# Side-chain swaps in a minibinder against a SnoaL-like protein

The binder covers a largely helical patch on a SnoaL-like domain-containing protein from Hyphomicrobiales, where nonpolar side chains lie among charged and polar ones. All structures and outcomes described here come from computation, and none has been measured.

Target sequence: MDLPDIVNMYFDADSCNDTDALSETFAPDAVVEDEGARHQGVVAILRWWVAAKKAASYVAEPLESTVDGDKALVRAKVSGRFPGSPVTLTYSFTIKDGRIARLEIQ

Starting binder, 74 residues: SPALFKEVNEILDLGDEAIATQEPKKAKKFITKAEKFIAKAEKAIANGEVGDVDSMQQYIRLLRMLISVARAQQ

In the starting model, binder helix 1 surrounds target R47 with N9, L12, D13 and D16, while F5 rests against target K54. Binder helix 3 runs across target T19, D20, V43, L46, R47, V50 and K54. Each variant makes one swap in the best design so far and is compared with it.

## Helix 1 and helix 3 around target R47 and V50

The swap D13->E, in binder helix 1, is expected to hurt. The aspartate forms a salt bridge with target R47, whereas the glutamate only grazes it. Since the charge is unchanged, the extra methylene probably puts the carboxylate out of position.

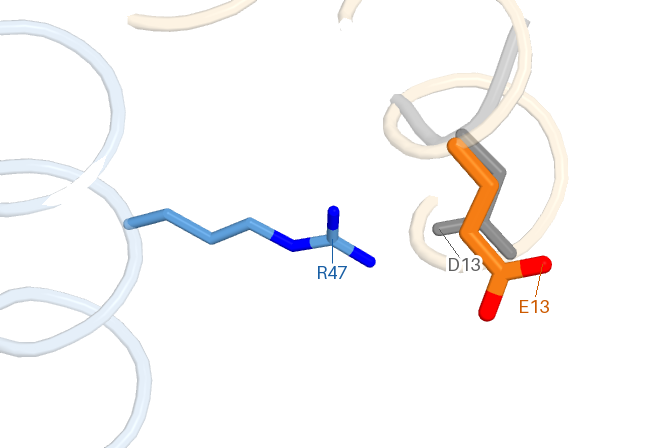
D13->E beside target R47, with the old side chain in gray, the new one in orange and the target in blue. Dashes in these pictures mark polar contacts in a single prediction; only those that persist from model to model count as bonds in the text.

In helix 3, L62->Q is predicted to destabilize the complex severely. The leucine lies against target L46 and R47, and with glutamine the binder cannot be placed reliably. A polar amide is likely a poor partner for the target leucine and the hydrocarbon stem of the arginine.

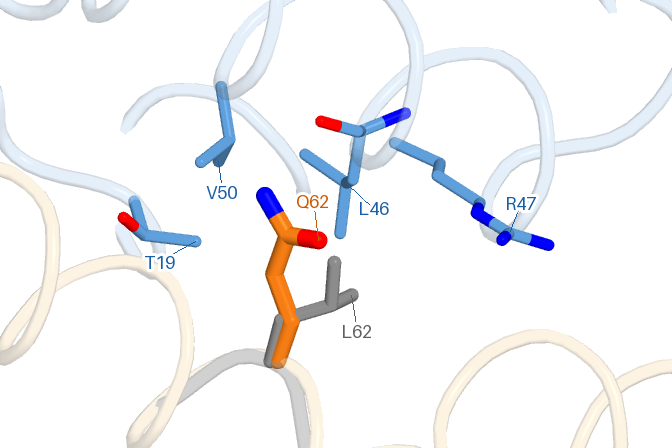
L62->Q, laid onto the earlier design's pose, with target T19, L46, R47 and V50.

One turn earlier in that helix, Q58->Y is expected to hurt badly. The glutamine contacts target V50, but the tyrosine variant has no trustworthy pose from which to read contacts. The rigid ring may be too bulky for this site.

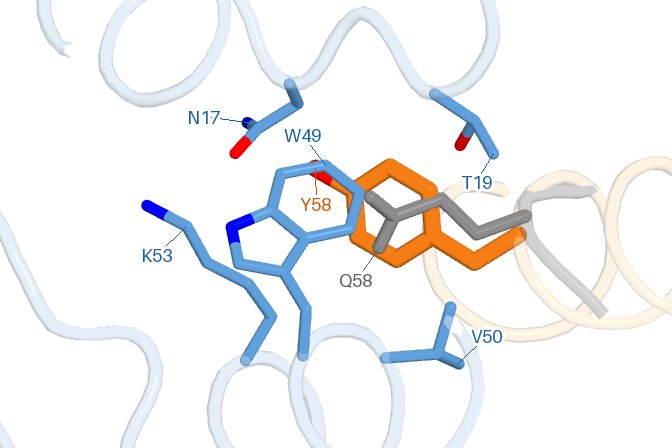
Q58->Y with target N17, T19, W49, V50 and K53.

Back in helix 1, D13->Q is predicted to destabilize the complex greatly. The salt bridge to target R47 gives way to a marginal contact. Glutamine is about as long as glutamate but neutral, so its larger penalty suggests that negative charge is useful here even when imperfectly placed.

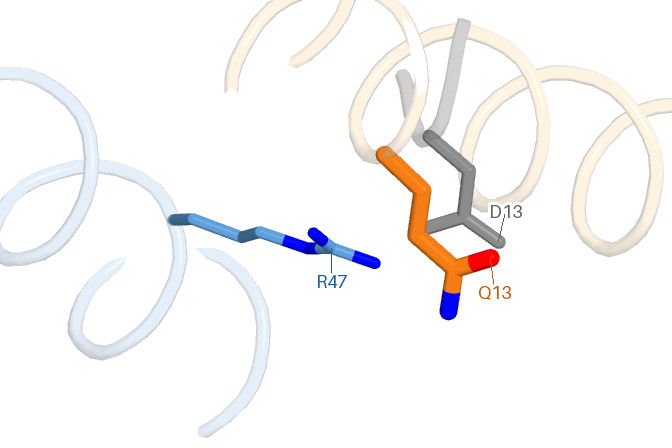
D13->Q with target R47.

At the neighboring position, L12->P is expected to hurt. The leucine leans on target R47, while the proline keeps no stable contact with the target and the binder adopts a different pose. Proline lacks a backbone amide hydrogen, so it may disturb helix 1 as well as remove the leucine's packing.

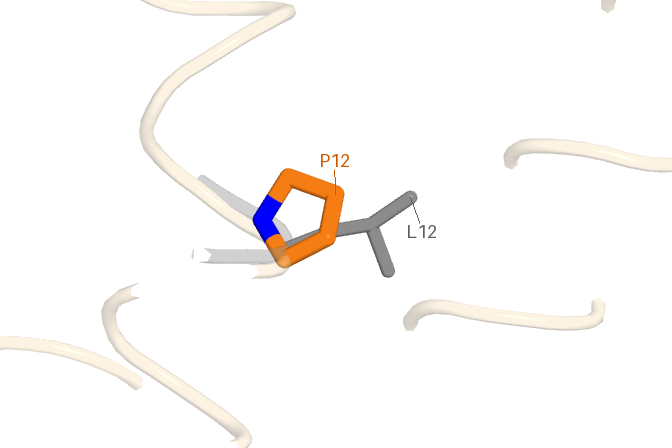
L12->P, with the old binder laid onto the new pose and no target residue near enough to draw.

For L12->D, the prediction is a strongly destabilized complex. The variant loses the leucine that lay against target R47 and yields no dependable pose. An acid near an arginine might seem attractive, but both swaps at this position suggest a need for a sizeable nonpolar side chain that suits a helix. The starting binder remains the best design so far.

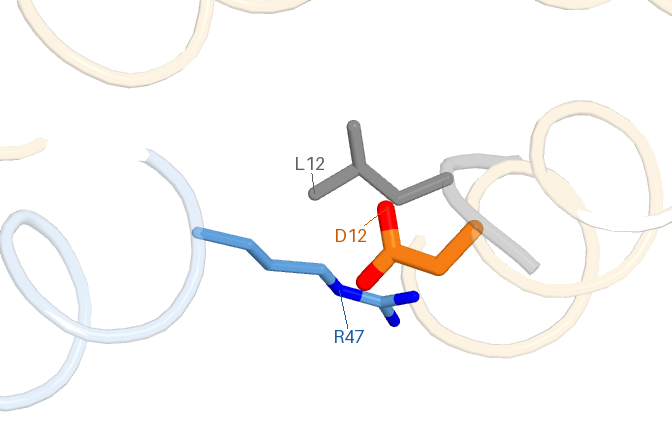
L12->D, laid onto the earlier design's pose, with target R47.

## The target helix from L46 to K54

In binder helix 3, Q58->L is predicted to stabilize the complex, and this variant becomes the best design so far. Where glutamine meets only target V50, leucine nestles against target N17, W49, V50 and K53. The gain comes despite the loss of the salt bridge between binder R61 and target D20. Taken with the tyrosine result, this suggests a site suited to a medium-sized aliphatic group.

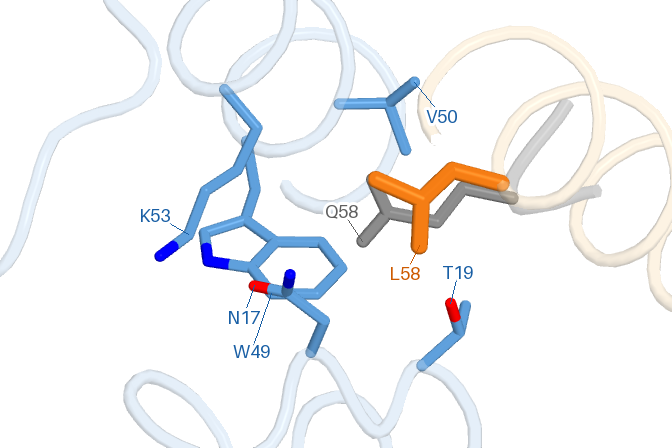
Q58->L with target N17, T19, W49, V50 and K53.

With L58 in place, D13->P in helix 1 is expected to hurt greatly. Proline scarcely reaches target R47, so the salt bridge disappears, as does the backbone hydrogen bond between binder N9 and that arginine. A new contact between binder Y59 and target K54 does not compensate. Loss of charge and distortion of the helix probably both contribute.

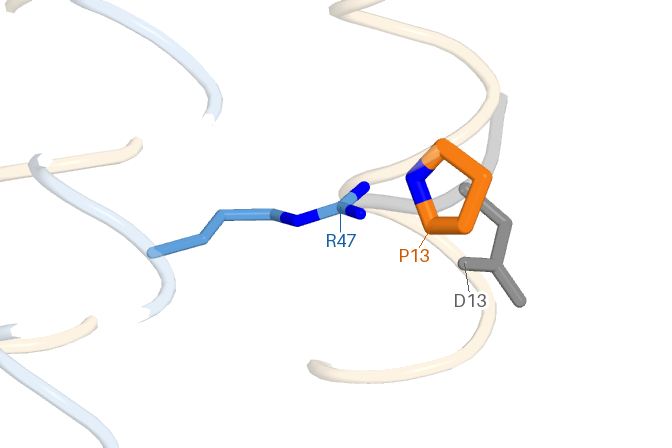
D13->P with target R47.

The helix 3 swap L62->Y is predicted to destabilize the complex sharply. Leucine fits against target L46 and R47, whereas tyrosine leaves the binder's placement uncertain. Because an amide and a large aromatic ring both fare poorly, the position appears to depend on leucine's shape as well as its nonpolar character.

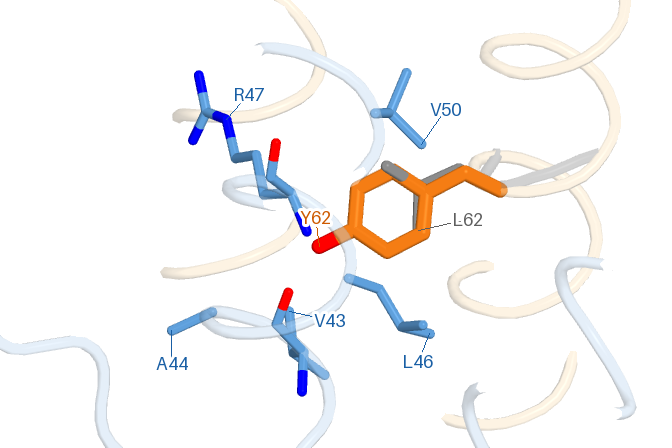
L62->Y, laid onto the earlier design's pose, with target V43, A44, L46, R47 and V50.

Further along helix 3, M65->I is expected to help and is carried forward with L58. In the best design so far, methionine touches target T19, D20 and L46, of which isoleucine retains only L46. Elsewhere, binder R61 regains its salt bridge with target D20, binder Y59 meets target K54, and binder L62 reaches target V50. Moving this side chain off D20 may make room for R61 and let the helix settle, so a residue can touch less of the target while the whole interface improves.

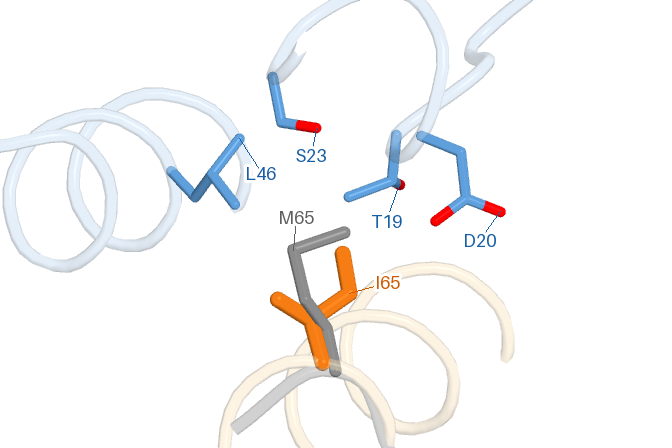
M65->I with target T19, D20, S23 and L46.

In helix 1, N9->D is predicted to leave stability essentially unchanged, and N9 stays. Both residues make the backbone hydrogen bond with target R47. The added charge brings no evident benefit, perhaps because binder D13 and D16 already pair with that arginine.

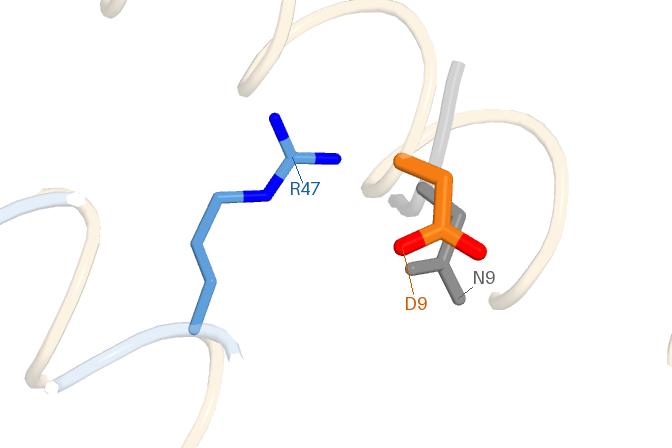
N9->D with target R47.

## Helix 3 near target V43

The swap L66->Y is predicted to stabilize the complex strongly, and it joins L58 and I65 in the best design so far. Tyrosine contacts target V43 just as leucine does, so its own partner does not explain the size of the gain. The differences appear elsewhere: binder N9 adds a hydrogen bond to target R47, binder I19 meets target V43, and binder loop residue D52 forms a salt bridge with target K54. The larger ring may adjust how the binder sits across the whole patch.

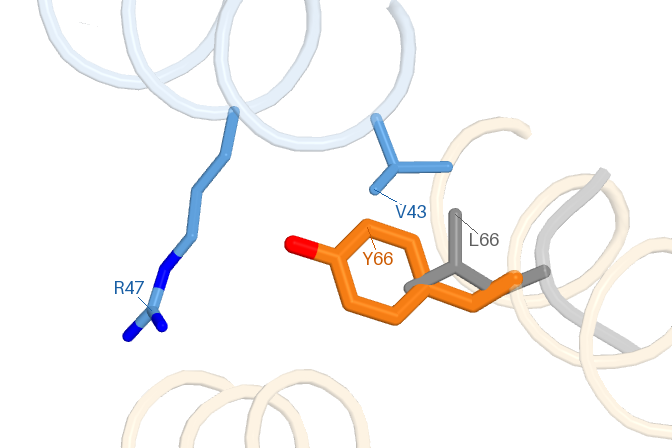
L66->Y with target V43 and R47.

Next to it, I65->Y is expected neither to help nor to hurt, so isoleucine is retained. Tyrosine keeps the contact with target L46 and extends to target V42 and V43. Meanwhile, binder R61 trades its salt bridge with target D20 for a hydrogen bond to the backbone of target N17. These gains and losses may roughly cancel.

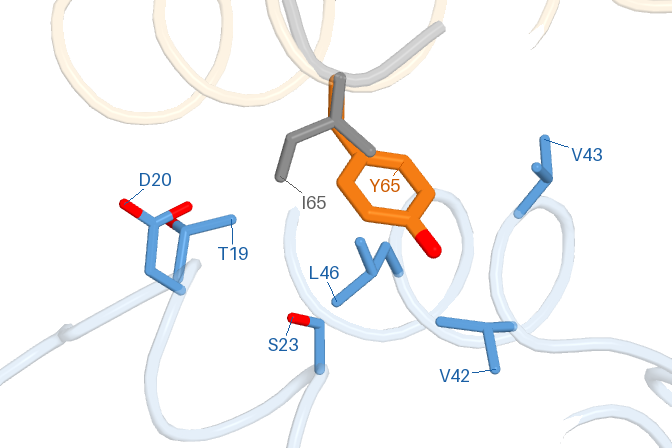
I65->Y with target T19, D20, S23, V42, V43 and L46.

## Helix 2 and the first turns of helix 3

Near the start of helix 3, S55->G has little predicted effect and is not kept. Serine rests against target K54, which glycine hardly touches. Binder D52 gains packing against the same lysine, possibly making up the difference.

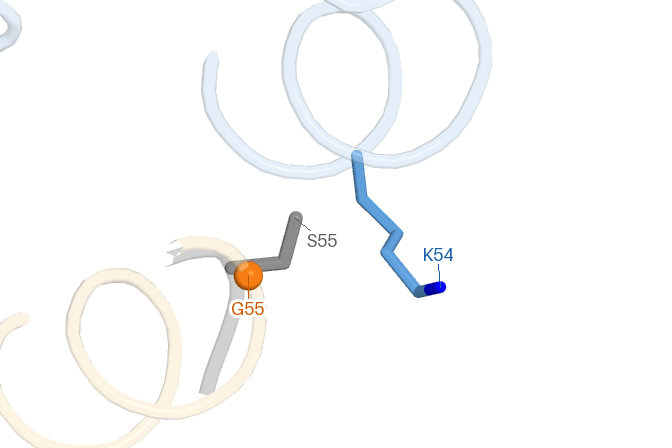
S55->G with target K54.

In binder helix 2, T32->A is expected to make no real difference, and threonine stays. Neither residue holds a persistent contact with the target. Alanine generally favors helices more than threonine does, but no advantage shows here.

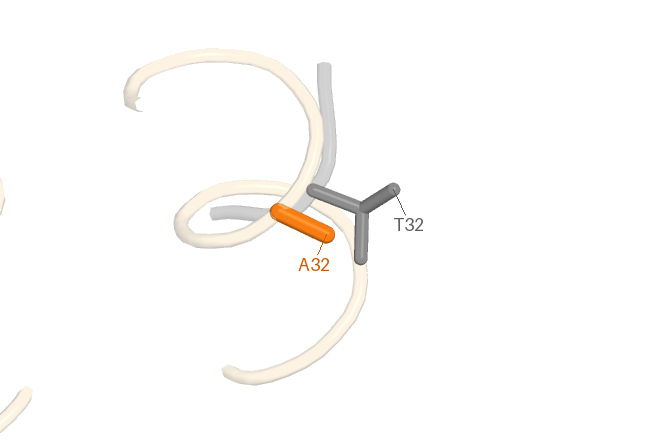
T32->A, with no target residue close enough to be shown.

Also in helix 2, K25->E is predicted neither to stabilize nor to destabilize the complex and is not carried forward. The position makes no lasting target contact with either side chain, which probably explains why a full charge reversal is tolerated.

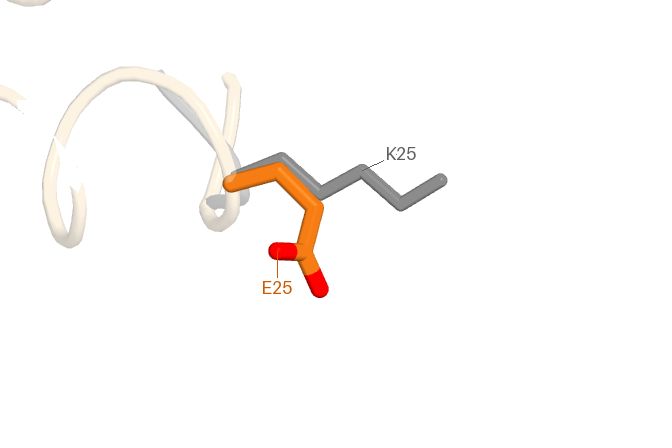
K25->E, with no target residue within drawing range.

In helix 3, R61->Q is expected to be about neutral, leaving the best design so far unchanged. Arginine lies against target T19 and forms a salt bridge with target D20, whereas glutamine only brushes both. This salt bridge therefore seems to contribute little, in keeping with its loss in the favorable Q58->L variant.

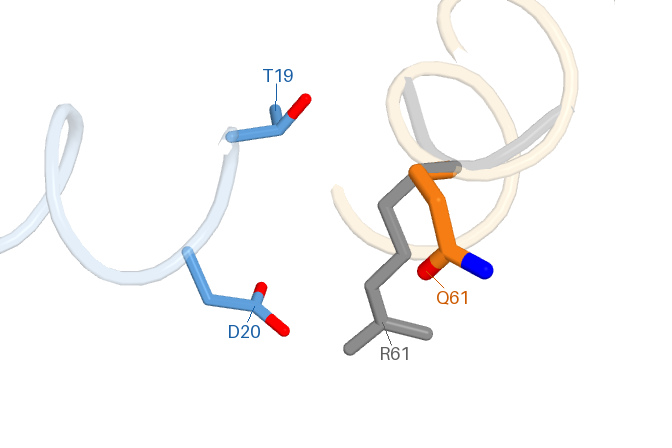
R61->Q with target T19 and D20.

## The complete interface

The best design overall combines Q58->L, M65->I and L66->Y. It is predicted to form a much more stable complex than the starting binder, and its interface is modelled with confidence.

Final binder sequence: SPALFKEVNEILDLGDEAIATQEPKKAKKFITKAEKFIAKAEKAIANGEVGDVDSMQLYIRLLRIYISVARAQQ

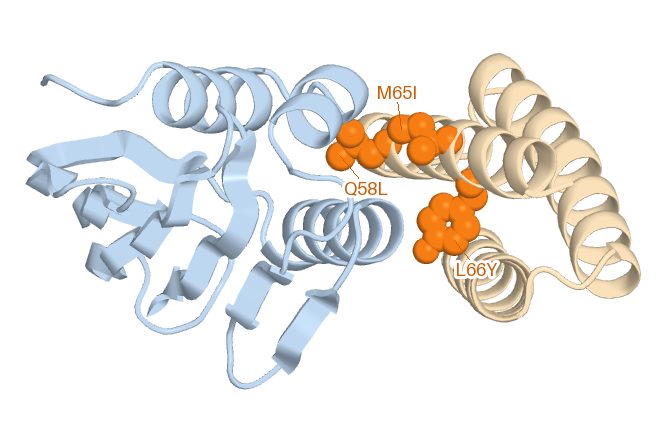
The whole final complex, with the target in pale blue, the binder in pale orange and the side chains that differ from the start as orange spheres.

The predictions favor a binder that surrounds target R47 with both charge and nonpolar packing. On helix 1, this means leucine at position 12 and aspartate at position 13, where even glutamate falls short. Binder N9 and D16 also engage the arginine, although position 9 accepts aspartate and position 16 is untested.

On helix 3, the predictions favor nonpolar side chains matched in size to each site. Leucine suits position 58, against target W49 and V50, and position 62, against target L46, R47 and V50. Isoleucine or tyrosine serves at position 65 beside target L46, and tyrosine is preferred at position 66 beside target V43. Binder positions 25, 32, 55 and 61 tolerate the swaps examined. The changes to avoid are proline at 12 or 13, aspartate at 12, a longer or uncharged side chain at 13, and glutamine or tyrosine in place of leucine at 58 or 62.